# Mutating a minibinder against a NifU family protein

The target is a NifU family protein from Bacillota.

Target sequence: MIINEIENVLDKHVRPKLSQHYGDVRVISFEDGVVVISLMGQCKNCPSAQITVETIIESEIKKHIPEVSRVLLVNNVSDDLLDFAKKVLSKKLKG

Starting binder sequence: SMNLDNLLLLRDVLKFVLEALGARPRFYLFDGGREISWAGIDVRRVEKYELRIVVEYGGRVKTMDVRVRDLKSEDDVRKAIVRLAFVIASN

Folding the sequences together gives this model.
Amino acid sequence: MIINEIENVLDKHVRPKLSQHYGDVRVISFEDGVVVISLMGQCKNCPSAQITVETIIESEIKKHIPEVSRVLLVNNVSDDLLDFAKKVLSKKLKG
Amino acid sequence: SMNLDNLLLLRDVLKFVLEALGARPRFYLFDGGREISWAGIDVRRVEKYELRIVVEYGGRVKTMDVRVRDLKSEDDVRKAIVRLAFVIASN
């Protein structure tokens, strides 16, 4: 599965570089050649660091996974929004 | 653009949460009825797009359309999530 290969690239080539900057990343989706990644930790609060991290991630992923044409960084997936969505949708799917 | 960011936020939150709940969501973009690929998004036109959300769960399929121009804030994303929840619960 391509998401597993994206995670492998992140583990080997991206995450070691990010640990120097107090951040991590989470793969959110891959569709139509577009990988969406959430930036986590202190780097998400620094716009200039965000641009640098996006450039590093896109460069490394495209080197190793030719199916990826673009990487998009979704900076602000809040825990509150995820909790809200879980509560609202789980009620309706289970009820 | 804020509308593009909120479009992606809505799609990815829904994908993550609905899949975790055992549903199968699909997301399609349309520009005046013509399907647009996610890689082919034109940022100058994105406010003209419609998002079609198709959710399969328990042998049922529910569909909801959202105008991207209406996704101006996270509150709008929250409203769309609530609306989808009611759509999924409908017969």

All structures and outcomes here are computed predictions, and none has been checked at the bench.

## L9E

Leu9, in the binder's first helix, rests against the target's Val77 and Leu81. What happens if it becomes a charged glutamate?

The design scores about level with the starting binder, which remains the template, meaning the best design so far. Glu9 loses Val77 but still touches Leu81. Other binder residues pick up contact with Leu81, which may offset the loss.

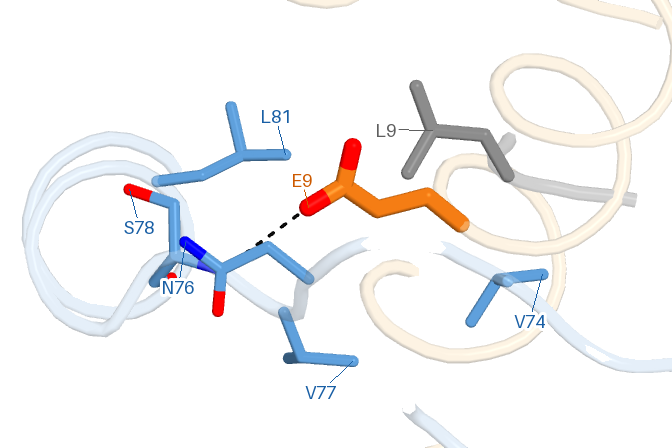
L9E near target Val77 and Leu81, with the old side chain in gray, the new one in orange and target residues in blue. Dashes in these pictures mark polar contacts in a single prediction; the discussion ignores those that don't recur across predictions.

## F16R

Further along that helix, Phe16 only grazes target Leu82 and Lys86. How does arginine compare with the aromatic ring?

It is predicted to bind better, and F16R enters the template. Arg16 lies against Leu82, while binder Lys15 gains contact with target Glu31 and binder Tyr57 hydrogen-bonds to the backbone of target Leu93. Arginine may suit this spot because its carbon stem can cover a leucine while its charged tip stays in water.

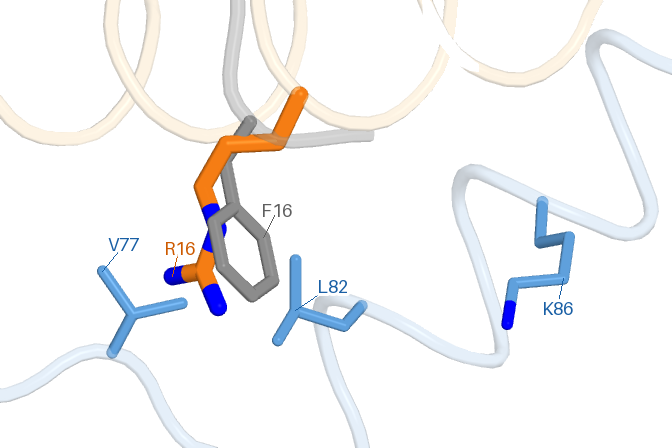
F16R beside target Val77, Leu82 and Lys86.

## V17Y

Binder Val17 meets Ala85, Lys86 and Leu89 on the target's last helix. What does a much larger tyrosine do here?

Predicted binding hardly changes, so valine stays. Tyr17 keeps Ala85 and Lys86 and trades Leu89 for target Leu82. Nearby, binder Val13 loses target Leu81 and binder Ile81 loses target Phe84, so the ring seems to redistribute the packing without improving it.

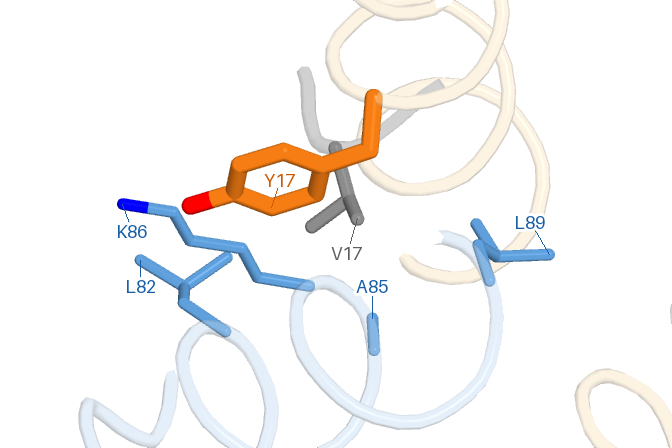
V17Y among target Leu82, Ala85, Lys86 and Leu89.

## Y57F

Tyr57, on the binder's second strand, touches target Leu93 and hydrogen-bonds to its backbone. Does it matter that phenylalanine lacks the hydroxyl?

The two designs score about the same, and the template keeps tyrosine. Phe57 gives up the hydrogen bond but still leans on Leu93, which suggests that the bond contributes little.

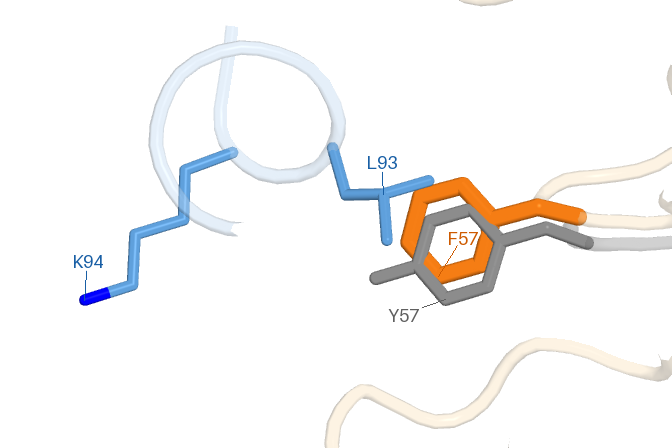
Y57F next to target Leu93 and Lys94.

## D5N

Early in the binder's first helix, Asp5 makes only glancing contact with target Leu73, Val74 and Asn75. What comes of exchanging its acid group for an amide?

This design scores above the template and replaces it. Asn5 settles against Asn75 and hydrogen-bonds to its backbone. Asparagine can donate a hydrogen bond where charged aspartate cannot, a likely reason for the gain. That gain comes despite losses elsewhere, including the hydrogen bond from binder Tyr57.

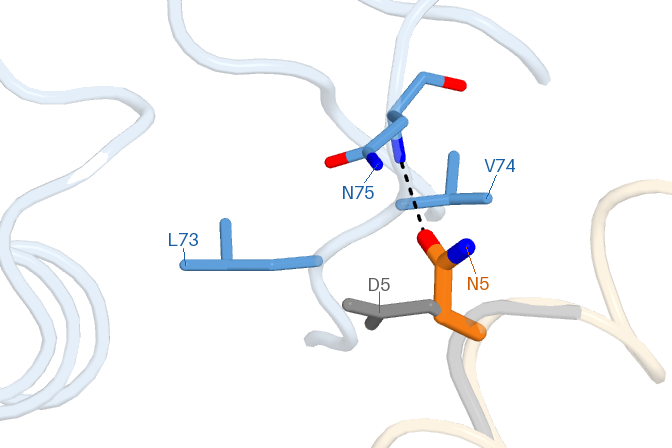
D5N alongside target Leu73, Val74 and Asn75.

## R16V

Binder Arg16 currently lies against target Leu82. How does a short, nonpolar valine fare in its place?

The design is predicted to bind more weakly, and arginine is retained. Val16 has no consistent contact with the target. Since phenylalanine also made little contact here, the position appears to reward length and flexibility more than hydrophobicity alone.

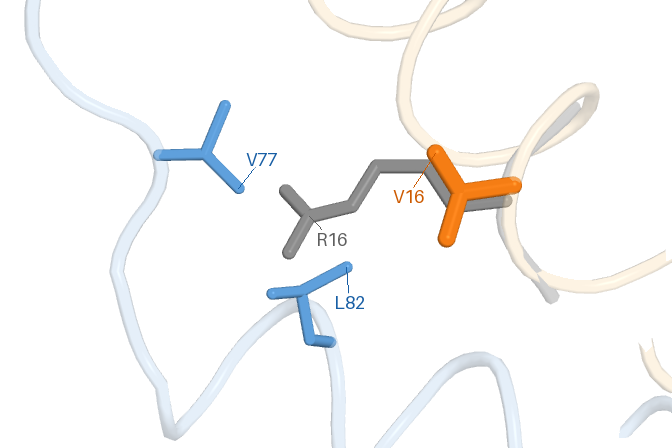
R16V near target Val77 and Leu82.

## A39V

Ala39 sits in a binder loop, where its backbone hydrogen-bonds to target Arg70. What follows when its methyl group grows into a branched valine?

The result scores below the template, so alanine stays. Val39 preserves the hydrogen bond and adds contact with target Gly33, Val34 and Ser69. The contacts alone do not explain the decline, though a branched side chain might crowd the loop.

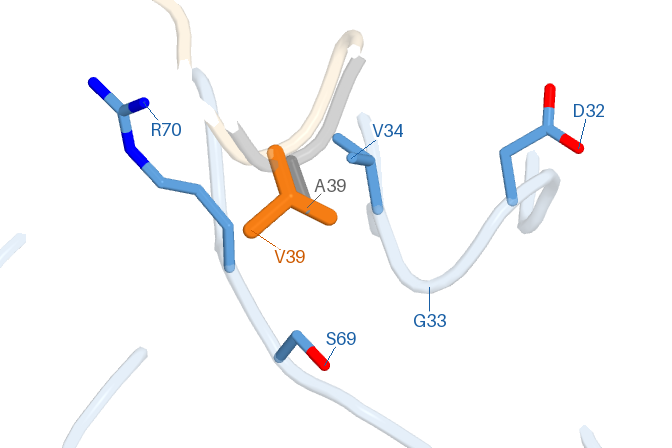
A39V with target Gly33, Val34, Ser69 and Arg70.

## V82F

In the binder's third helix, Val82 touches target Phe84 and Val88. Does an aromatic ring make a difference against this hydrophobic patch?

Predicted binding is essentially unchanged, and the mutation is left behind. Phe82 reaches the same partners as valine did. There seems to be room for the extra bulk, but little further surface for it to cover.

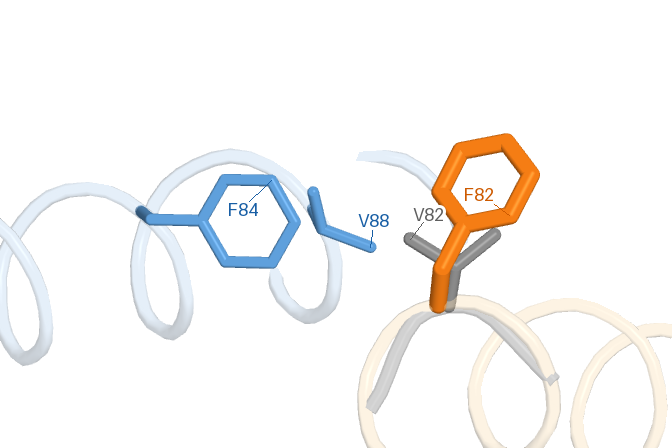
V82F facing target Phe84 and Val88.

## L18I

Leu18, in the binder's first helix, contacts target Leu89. What if isoleucine moves the side-chain branch closer to the backbone?

The design scores on a par with the template, which keeps leucine. Ile18 switches to target Leu93. Some contacts appear elsewhere, while binder Ala85 and Phe86 part from target Lys92, so gains and losses may roughly cancel.

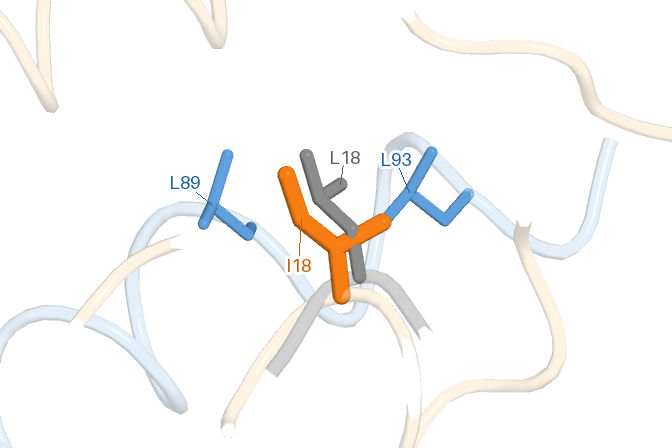
L18I beside target Leu89 and Leu93.

## Y57H

Binder Tyr57 still rests on target Leu93, now without a hydrogen bond. How does the smaller, more polar ring of histidine compare?

It is predicted to bind about as well, and tyrosine remains. His57 maintains the Leu93 contact. Tyrosine, phenylalanine and histidine all reach this leucine, so the exact chemistry of the ring seems unimportant.

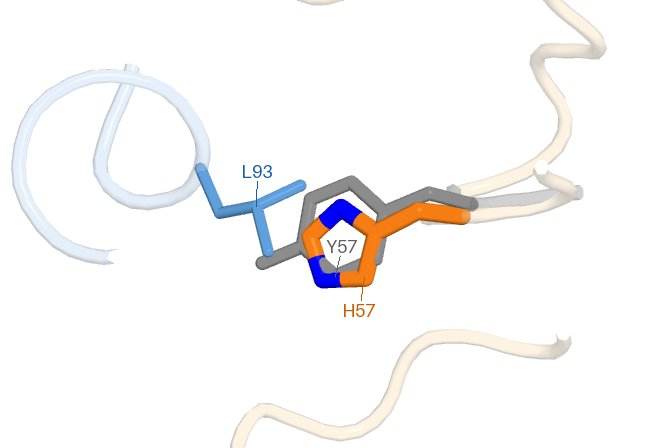
Y57H next to target Leu93.

## L18Y

Back at binder Leu18, which lies against target Leu89, what is the effect of a bulky tyrosine?

Predicted binding stays roughly where it was, and so does the template. Tyr18 only brushes Leu89, but binder Leu84 now contacts that residue. Neighbors may be able to cover for position 18, which would fit its tolerance of both isoleucine and tyrosine.

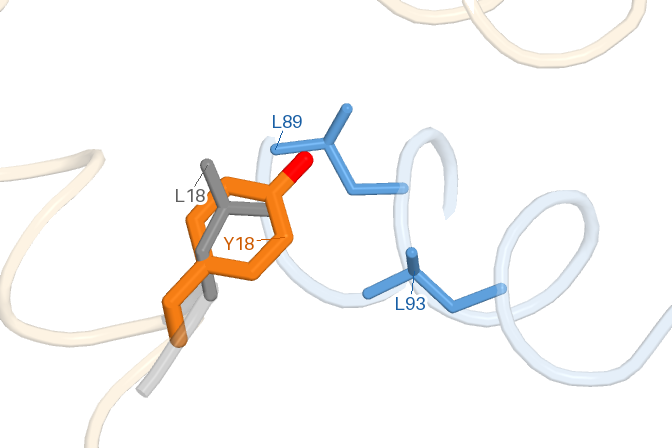
L18Y near target Leu89 and Leu93.

## G40D

Gly40, in the binder loop, has just a marginal contact with target Arg70. What does a negatively charged aspartate do so near a positive side chain?

The design scores much like the template, and glycine is kept. Asp40 also only skims Arg70 and forms no salt bridge. Opposite charges need suitable geometry to pair, and this position probably does not supply it.

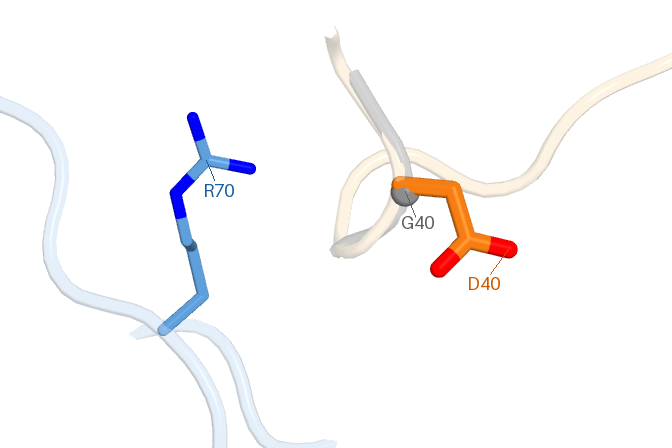
G40D beside target Arg70.

## I41W

Next in the loop, binder Ile41 hydrogen-bonds through its backbone to target Arg70. How does the design respond to tryptophan here?

It is predicted to bind far worse, and the mutation is dropped. Trp41 lies against target Arg70 and Leu72, but the backbone hydrogen bonds to Arg70 from binder positions 39 and 41 both disappear. Binder Asn5 also loses its packing against target Asn75. The large ring probably pushes the loop out of its hydrogen-bonding position.

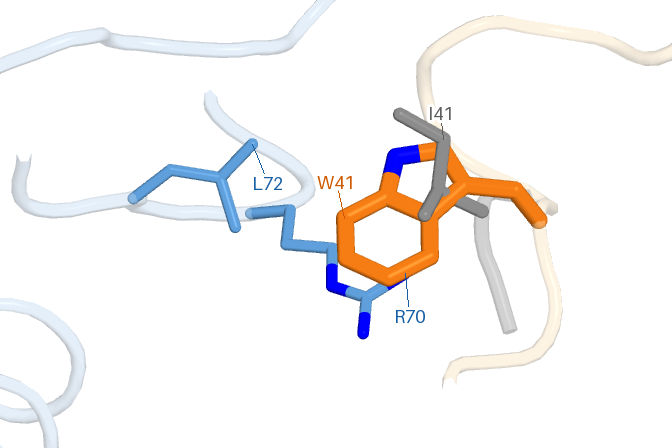
I41W with target Arg70 and Leu72.

## A39L

Binder Ala39 supplies the loop's other backbone hydrogen bond to target Arg70. What about leucine, which is longer than valine and branches further out?

This design scores far below the template, which holds on to alanine. The binder shifts on the target, and Leu39 contacts target Thr55 with no bond to Arg70. Binder Asn5 loses target Asn75, and binder Leu8 loses target Leu72. Taken with valine, this suggests that position 39 has little space and that the cost rises with side-chain size.

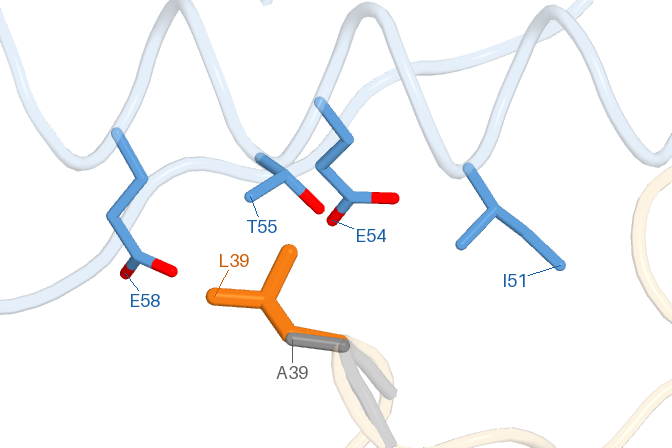
A39L with the old binder overlaid on the new pose, near target Ile51, Glu54, Thr55 and Glu58.

## N5T

Binder Asn5 touches target Asn75 and hydrogen-bonds to its backbone. Threonine is also neutral and polar, so how does it compare?

Binding is predicted to be weaker, and asparagine stays. Thr5 contacts target Val74 and Asn75 but lacks the backbone hydrogen bond. Of aspartate, threonine and asparagine, only asparagine makes that bond, presumably because it combines a donor group with enough reach.

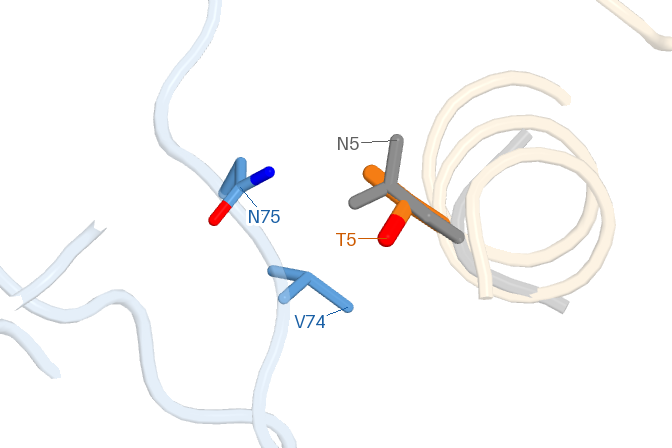
N5T alongside target Val74 and Asn75.

## D12I

Midway along the binder's first helix, Asp12 lightly brushes target Ile28 and Val77. What happens when it becomes isoleucine?

The design is predicted to bind more tightly and becomes the template. Ile12 nestles against Ile28, a nonpolar surface that probably suits a hydrocarbon better than a carboxylate. Binder Arg11 also gains a salt bridge with target Asp32, and binder Lys15 regains target Glu31, so removing a negative charge near these acids may help too. Meanwhile, binder Val13 trades target Val77 for Leu82, against which binder Arg16 no longer packs.

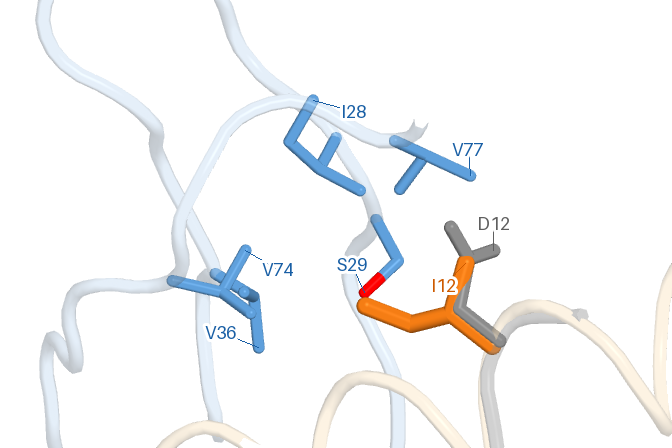
D12I among target Ile28, Ser29, Val36, Val74 and Val77.

## R78K

Arg78, in the binder's third helix, forms a salt bridge with target Asp80 and lies across target Leu81 and Phe84. What changes with lysine, which carries the same charge?

There is no clear difference in predicted binding, so arginine remains. Lys78 loses the salt bridge while keeping both hydrophobic contacts. The carbon stem that the two residues share seems to matter more than the charge pair.

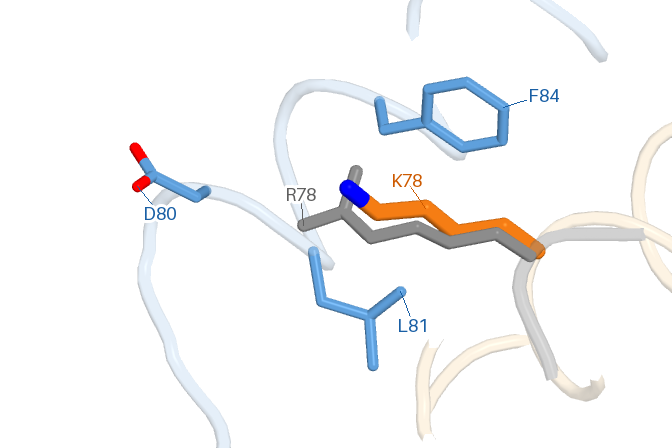
R78K facing target Asp80, Leu81 and Phe84.

## V43R

Val43, in the binder's second helix, scarcely reaches target Arg70. What does a long, positively charged arginine do there?

It scores about even with the template and is not carried forward. Arg43 forms a salt bridge with target Glu54 but also comes close to the like charge of Arg70. The attraction and repulsion plausibly offset each other.

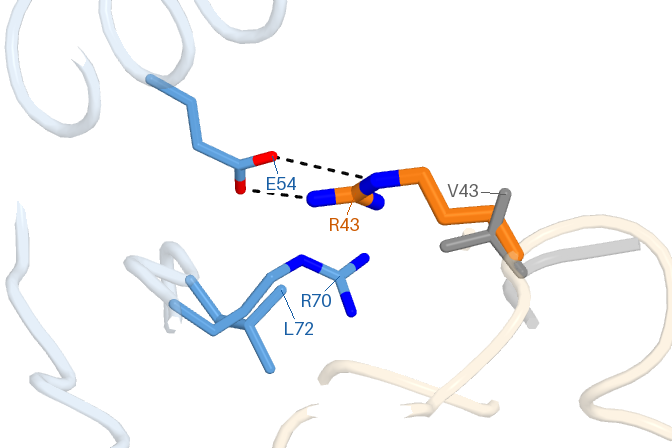
V43R near target Glu54, Arg70 and Leu72.

## D5N+D12I+F16R

The highest-ranked design in the series carries D5N+D12I+F16R. It is predicted to bind far better than the starting binder, and its interface is modelled with confidence.

Final binder sequence: SMNLNNLLLLRIVLKRVLEALGARPRFYLFDGGREISWAGIDVRRVEKYELRIVVEYGGRVKTMDVRVRDLKSEDDVRKAIVRLAFVIASN

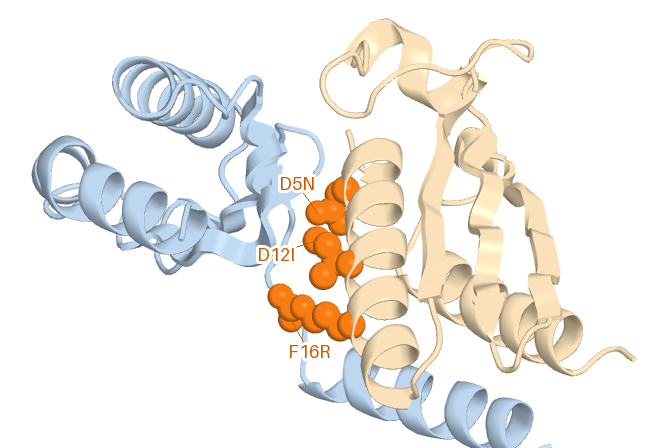
The whole final complex, with the target in pale blue, the binder in pale orange and the side chains of D5N+D12I+F16R as orange spheres.

## What does this target want from a binder?

The predictions favor broad nonpolar cover for the target's last helix, especially Leu81, Phe84, Ala85, Val88, Leu89 and Leu93. The binder supplies it mainly through Leu9, Val13, Val17, Leu18 and Leu21 in its first helix and Arg78, Ile81, Val82, Ala85 and Ile88 in its third, with a ring at position 57. Many of these positions are never varied, so their role is inferred from contacts. Larger aromatic residues at 17, 18 and 82 bring no predicted gain.

Along the binder's first helix, the predictions prefer asparagine at 5 to bond with the backbone of target Asn75, and hydrophobic isoleucine at 12 to meet target Ile28. Nearby, binder Arg11 and Lys15 pair with target Asp32 and Glu31. At binder position 16 a long, flexible arginine is favored, and in the final model it hydrogen-bonds to the backbone of target Ile28.

In the binder loop, the predictions favor keeping Ala39 and Ile41, whose backbones hold target Arg70. Extra bulk at these two positions is the main thing to avoid, followed by aspartate at 5 or 12, threonine at 5, and valine or phenylalanine at 16.